Client: What is the target, and where does the binder sit?

Consultant: It is an unannotated protein from Actinomycetota, or possibly one domain of it. The site combines a largely nonpolar helical surface with strands and loops bearing charged and polar groups.

Client: The target sequence is: MPEFRLGRRIAVDFGVARIGIAISSVDGLICSPLATVVNDAQAFENILRLIAENHAFEVYVGLPLNLQGERTRSTELSIEFAKELASLVSVPIRLIDERMSTRAAQGQLLASGKNTKQSKGIIDAAAASLILESALAFEKATGKTPGHDVTEY

The starting 91-residue minibinder is: MDKDAKELTKMIEKTVRKLEKDGDFSPETIREALSLYMQFRHAADDYLYEYGDKRKKRPAYRKLYKAAKKLYKQLGKHFGEDDESAMDQYQ

Backbone model:
């Protein structure tokens, strides 16, 4: 049986204007929008606080490849973000191919936005939940760590 | 083209914020809209960072317009609207 690691996980949907953040339950059965962070001078400080306060053991950053699997500008920006985040935290940062979607988790992992601590811009945090759902579904199906370590980029 | 991209992006973002205000914003309920929103945002970021080369900006704008149109159509389903004519001015 594949081993599924317990603990809270955070997913990040990087954008030039705003960064969406989602979080998992400890058992990985529920993904919830957590926050939307304005991408300004305090963005990293705010994200670091969220990671620490919630005791996340692993962080997933979306990797927006085009349909042919090629890098675009948004791909490069997300990689740069992930590398900088990795330099600031001690937990692993993993890049998740946003084209990866497993249907298995889609119906029941996501939670309503009522549980978020930030109401404005919730759609960005909800979008981050899709990244988190994909990562969790992969680990449940394979027993392997989702995505690729940021050091591979 | 830069003015059109900026106005298109603002219009789409305004429409997306309308969805947030209408209440139940469960990811399960709006999963397709969220996926299209991510695609739209990435296309917009791609367009924003194509510098000085019209040959690269034009294809990036087309991708942005296509992503915006898909999202706009999906959001229209949530509001019971299917009039895509607002998109024609950005084509």
């Amino acid at each position: 049986m594949p081993e599924f690691r317990l603990g809270r996980r955070i997913a990040v949907d990087f954008g030039v204007a705003r960064i969406g953040i989602a979080i998992s339950s400890v058992d990985g059965l529920i993904c919830s929008p957590l926050a939307t962070v304005v991408n300004d001078a305090q963005a990293f400080e705010n994200i670091l606080r969220l990671i620490a306060e919630n005791h996340a053991f692993e962080v997933y950053v979306g990797l927006p490849l085009n349909l042919q699997g090629e890098r675009t500008r948004s791909t490069e920006l997300s990689i740069e973000f992930a590398k900088e985040l990795a330099s600031l935290v001690s937990v692993p940062i993993r890049l998740i191919d946003e084209r990866m979607s497993t249907r298995a988790a889609q119906g029941q992992l996501l939670a309503s936005g009522k549980n978020t601590k930030q109401s404005k811009g919730i759609i960005d945090a909800a979008a981050a939940s899709l990244i988190l759902e994909s990562a969790l579904a992969f680990e449940k199906a394979t027993g392997k760590t989702p995505g690729h370590d940021v050091t591979e980029y | 083209m830069d003015k059109d991209a900026k106005e298109l992006t603002k219009m789409i973002e305004k429409t997306v914020r309308k969805l947030e205000k209408d209440g139940d914003f469960s990811p399960e309920t709006i999963r397709e809209a969220l996926s299209l929103y991510m695609q739209f945002r990435h296309a917009a970021d791609d367009y924003l960072y194509e510098y000085g080369d019209k040959r690269k900006k034009r294809p990036a704008y087309r991708k942005l317009y296509k992503a915006a149109k898909k999202l706009y159509k999906q959001l229209g389903k949530h509001f019971g609207e299917d009039d895509e004519s607002a998109m024609d001015q950005y084509q």

Consultant: All structures and binding effects here are computed, not measured. Each step is compared with the baseline, the best design so far.

Client: The first step puts lysine in place of the binder's Glu13 and Arg41. Glu13 has no steady contact; Arg41 forms salt bridges with target Asp13 and Asp124. Is stronger binding predicted?

Consultant: No, it appears weaker. Lys41 keeps both bridges but loses arginine's hydrogen bond to the target's Phe14 backbone, while Lys13 approaches the like-charged target Arg18. Either could be responsible.

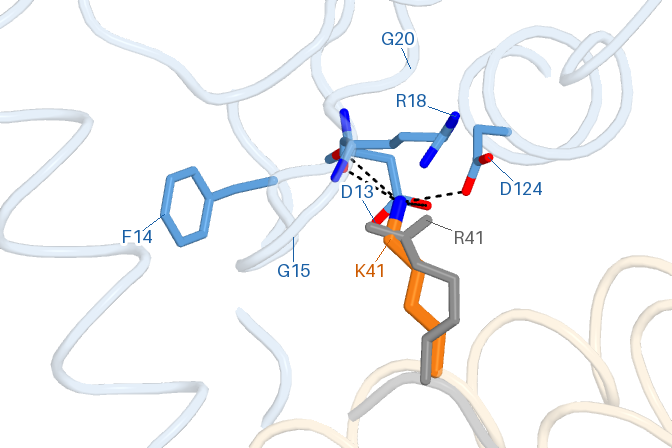
Lysine (orange) in place of Arg41 (gray), with target Asp13, Phe14, Arg18 and Asp124 in blue. Each close-up shows one of several predicted models, with close polar atoms joined by dashes; the text follows the consensus of the predictions, so the two can differ.

Client: How does tryptophan in place of binder Tyr49, which rests against target Val16, Arg73 and Leu77, alter the interaction?

Consultant: Predicted binding is essentially unaltered. Tryptophan still covers target Arg73 and Leu77, so a larger ring seems to add nothing.

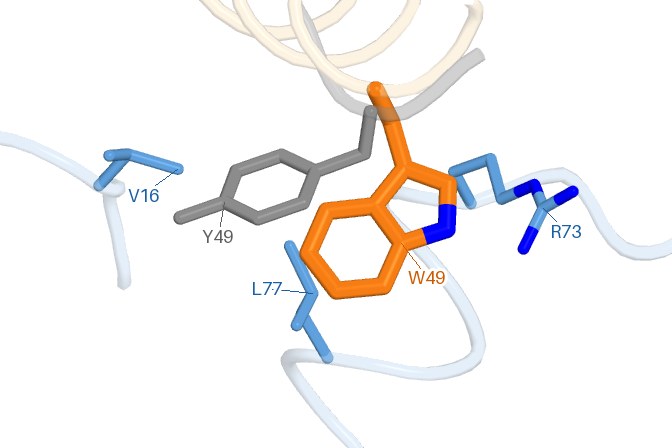
Tryptophan in place of Tyr49, with target Val16, Arg73 and Leu77.

Client: Binder Arg31, on helix 2, lies against target Leu130 and pairs with Glu133. Would you keep alanine in its place?

Consultant: Drop it; predicted binding suffers. Alanine touches only target Gln106, and losing the salt bridge and packing probably explains the decline.

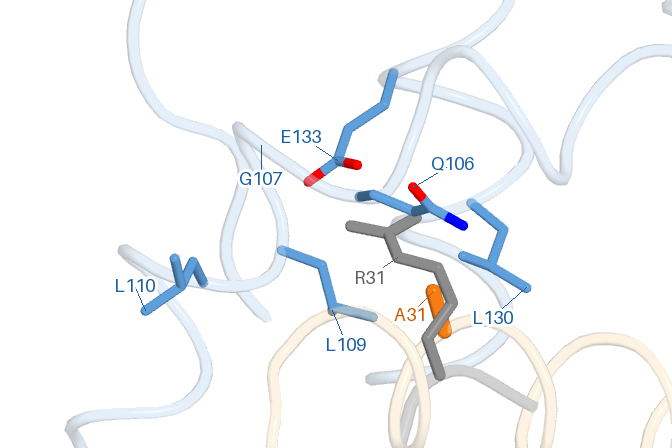
Alanine in place of Arg31, with target Gln106, Leu130 and Glu133.

Client: Suppose tyrosine were in place of binder Leu34, which nestles against target Ile123, Ala126 and Leu130. Would this be a poorer binder?

Consultant: Yes, a far poorer one is predicted, with no reliable bound arrangement. The ring may be too bulky for this nonpolar patch.

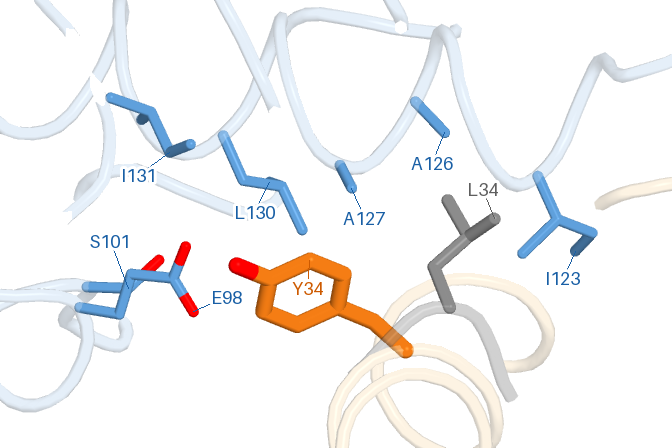
Tyrosine in place of Leu34, with target Ile123, Ala126 and Leu130.

Client: Next come tyrosine in place of binder Val16, which touches target Ile123, and glutamine in place of Arg31, the partner of target Glu133. Is stronger binding predicted?

Consultant: No, it appears far weaker, and the binder's placement becomes uncertain. Crowding and a lost charge pair are both plausible, but cannot be separated.

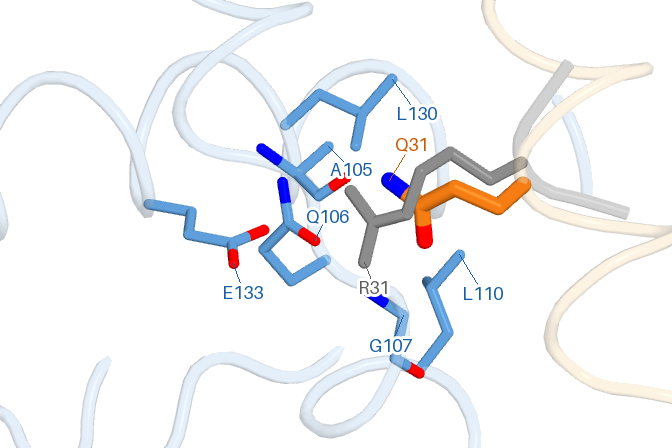
Glutamine in place of Arg31, with target Leu130 and Glu133.

Client: Binder Glu28 has no steady contact, while Asp45 hydrogen-bonds to the target's Val16 backbone. What do lysine in place of Glu28 and isoleucine in place of Asp45 do?

Consultant: The modelled interaction is diminished. Lys28 stays free, and Ile45 meets target Val16, Arg73 and Ser74 without the hydrogen bond. Binder Arg31 also loses its salt bridge, so several losses may contribute.

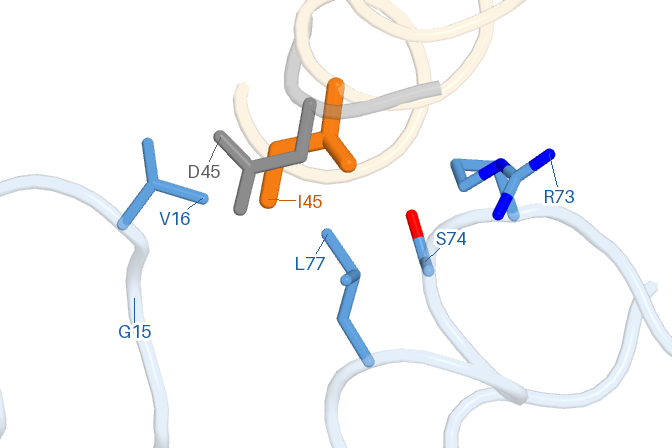
Isoleucine in place of Asp45, with target Val16, Arg73 and Ser74.

Client: Would you keep phenylalanine alone in place of that hydrogen-bonding Asp45?

Consultant: Drop it; predicted binding suffers greatly. The ring touches target Val16, Arg73, Ser74 and Leu77, but nonpolar bulk apparently cannot replace a small side chain that satisfies a polar backbone group.

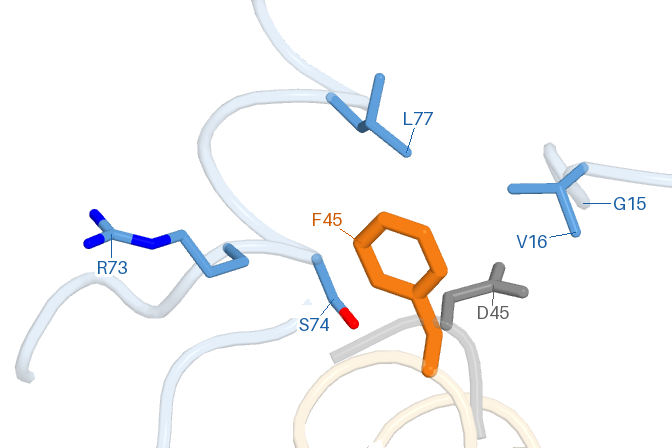
Phenylalanine in place of Asp45, with target Val16, Arg73, Ser74 and Leu77.

Client: Suppose the binder had phenylalanine in place of Leu34, on the nonpolar patch, and lysine in place of Glu50, which pairs with target Arg73. Would it be poorer?

Consultant: Yes, far poorer by prediction, with no dependable pose. The ring may crowd the patch, and lysine may repel that arginine; neither is isolated.

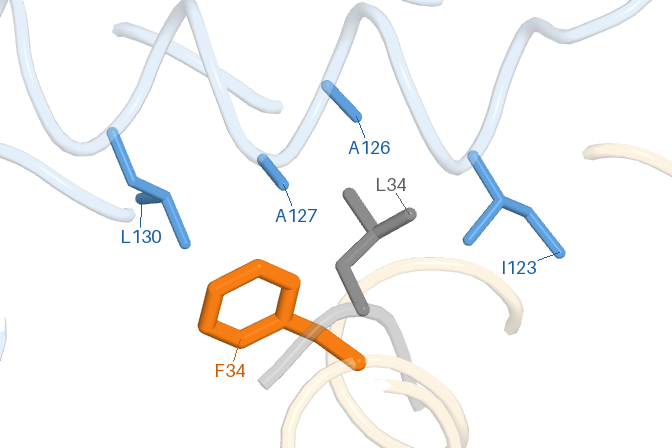
Phenylalanine in place of Leu34, with target Ile123, Ala126 and Leu130.

Client: Take arginine in place of binder Pro27, which touches target Leu110, with lysine in place of Leu34 on its patch. Is stronger binding predicted?

Consultant: No, it appears far weaker, and no contacts can be trusted. Burying lysine's charge is a likely cost, though arginine may contribute.

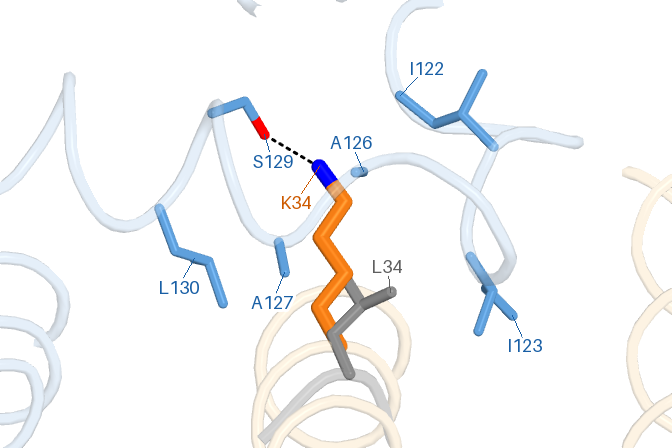
Lysine in place of Leu34, with target Ile123, Ala126 and Leu130.

Client: Binder Phe25, in a loop, leans on target Ile122, Ile123 and Ala126. How does arginine in its place alter the interaction?

Consultant: Computed binding stays about the same. Arginine makes no lasting contact, suggesting that the ring's packing is dispensable.

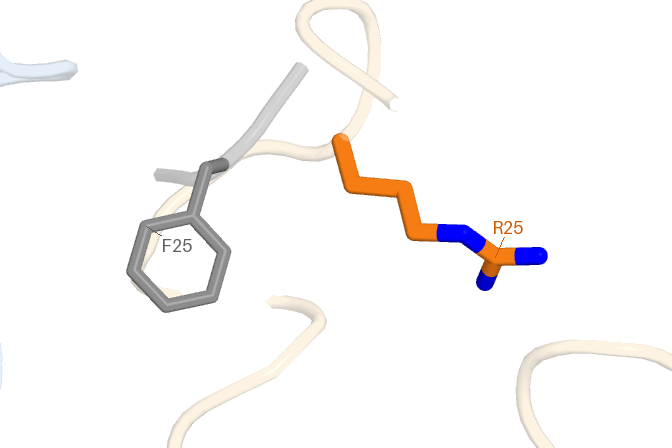
Arginine in place of Phe25, with the old binder overlaid on the new pose and no target residue nearby.

Client: Would you keep lysine in place of the binder's unengaged Glu13, plus alanine in place of Pro27, which meets target Leu110?

Consultant: Either way; predicted binding hardly shifts, so the baseline stays. Neither new residue holds a contact, so the proline's appears to matter little.

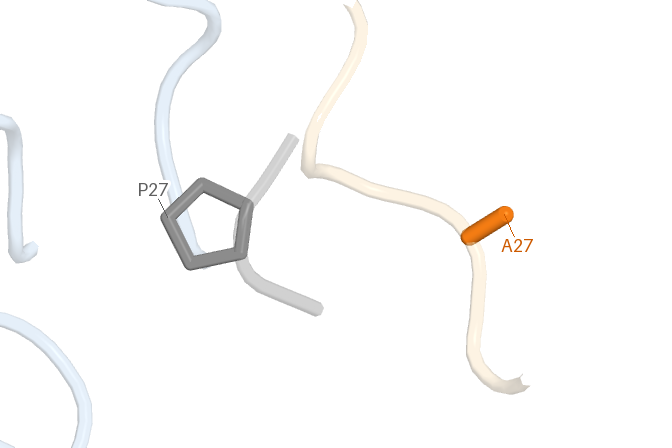
Alanine in place of Pro27, with the old binder overlaid on the new pose and no target residue nearby.

Client: Suppose glutamine were in place of binder Tyr49, beside target Val16, Arg73 and Leu77. Would the binder be poorer?

Consultant: No, it is expected to be about as good. Glutamine still reaches target Arg73 and Leu77, so an aromatic ring seems unnecessary.

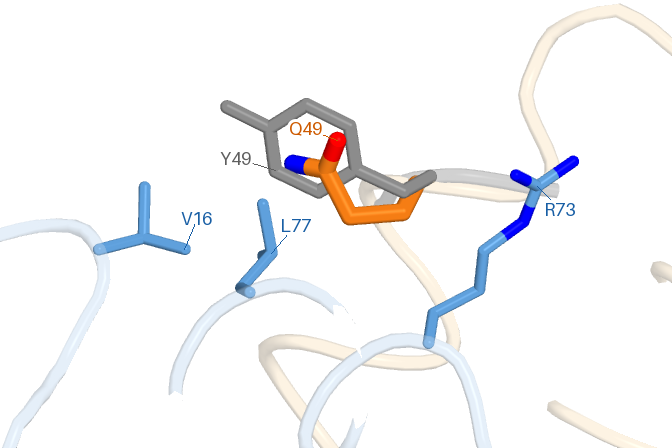
Glutamine in place of Tyr49, with target Val16, Arg73 and Leu77.

Client: Is alanine in place of binder Leu34, against target Ile123, Ala126 and Leu130, predicted to strengthen binding?

Consultant: No, it appears comparable. Alanine sits on target Ala126 and Ala127, while binder Ile30 picks up target Ile123. This position seems to tolerate shrinking much better than enlargement.

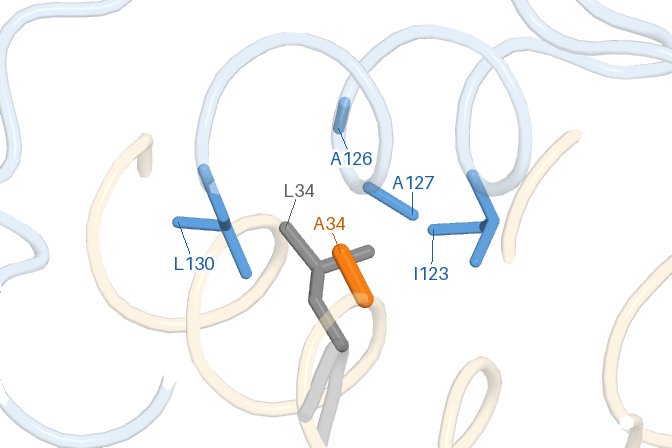
Alanine in place of Leu34, with target Ile123, Ala126, Ala127 and Leu130.

Client: What happens with lysine in place of the binder's free Glu13 and tyrosine in place of Phe25, which contacts target Ile122, Ile123 and Ala126?

Consultant: The predicted interaction is diminished. Tyr25 loses that packing, but so does arginine there without penalty. Lys13 only grazes target Arg18, so the contacts offer no clear explanation.

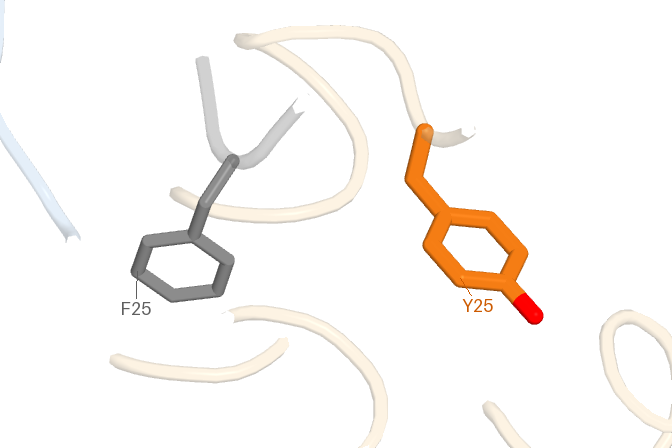
Tyrosine in place of Phe25, with the old binder overlaid on the new pose and no target residue nearby.

Client: Binder Tyr37 lies on target Ile123 and hydrogen-bonds to Asp124. Would you keep histidine in its place?

Consultant: Drop it; predicted binding suffers, and the starting design remains the baseline. Histidine retains target Ile123 but is probably too short to reach the aspartate.

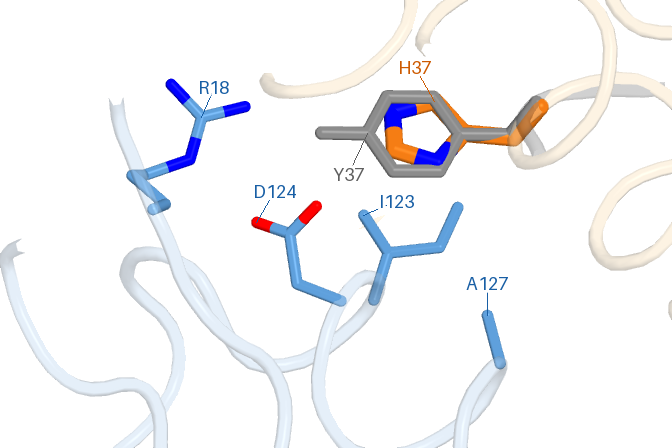
Histidine in place of Tyr37, with target Arg18, Ile123 and Asp124.

Client: Suppose lysine were in place of binder Glu7, on helix 1, and Gln89, on helix 5, neither steadily touching the target. Would the binder be poorer?

Consultant: No, a better one is predicted, and it becomes the baseline. Neither lysine makes a steady contact, while binder Met38 trades target Glu98 for Asp13. That trade also occurs in neutral steps, so the gain is unexplained.

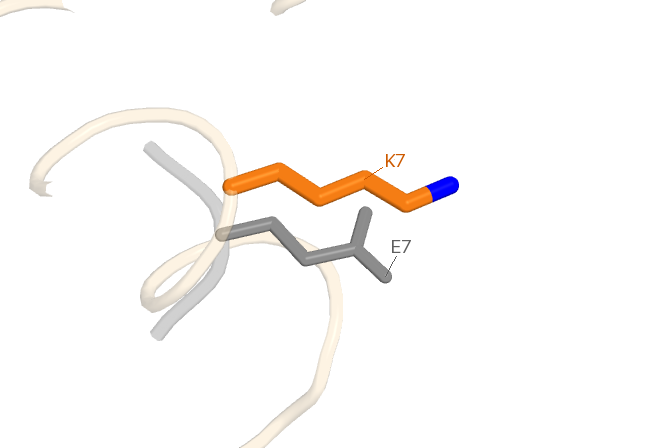
Lysine in place of Glu7, with no target residue close enough to show.

Client: With both lysines retained, is tyrosine in place of binder His78, on helix 4 and without steady contact, predicted to strengthen binding?

Consultant: No, it appears comparable, so histidine stays. Tyrosine finds no lasting partner either, which probably explains the indifference.

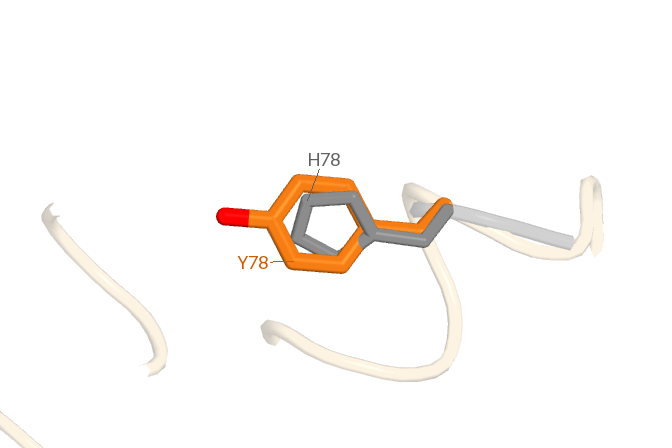
Tyrosine in place of His78, with no target residue close enough to show.

Client: How does histidine in place of binder Arg58, a loop residue with no steady contact, alter the interaction?

Consultant: The predicted interaction is greatly enhanced, giving a new baseline. His58 has no steady contact either, but the pose shifts. Binder Asp4 and Lys7 now meet target Leu67, and Asp4 hydrogen-bonds to target Gln68, while binder Val16 leaves target Ile123. The effect is presumably indirect, perhaps through the loop's shape.

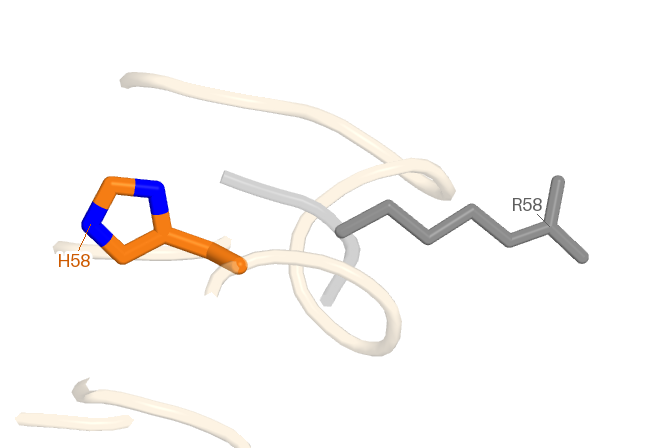
Histidine in place of Arg58, with the old binder overlaid on the new pose and no target residue nearby.

Client: Which design is best overall?

Consultant: The one with lysine in place of Glu7 and Gln89 and histidine in place of Arg58, predicted to bind far better than the start, with a confidently modelled interface.

Its sequence is: MDKDAKKLTKMIEKTVRKLEKDGDFSPETIREALSLYMQFRHAADDYLYEYGDKRKKHPAYRKLYKAAKKLYKQLGKHFGEDDESAMDKYQ

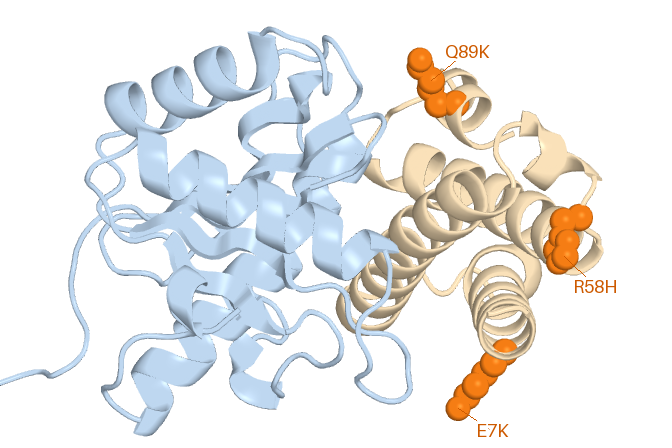
The final complex, with the target pale blue, the binder pale orange and substituted side chains as orange spheres.

Client: What does this target want from a binder?

Consultant: The predictions favor a helix 2 that matches both polar and nonpolar surfaces. Single substitutions support a long, positive Arg31 for target Glu133, a hydrogen-bonding Tyr37 for target Asp124, and a small, polar Asp45 for the target's Val16 backbone. Binder position 34 suits leucine or alanine.

In the final model, binder Arg41 also bridges target Asp13 and Asp124, though it is never changed alone. The binder's Met38 supplies packing and its His42 and Asp46 supply hydrogen bonds, all untested. Binder Tyr72, Leu75 and Phe79 now cover target Ile123, and helix 1 reaches target Leu67.

The predictions disfavor bulky rings at binder position 34, and probably charge there, along with nonpolar bulk at 45 and shorter side chains at 31 or 37. Position 49 is forgiving. They favor preserving this core while exploring outside it, since the gains here come from positions that begin with no steady target contact.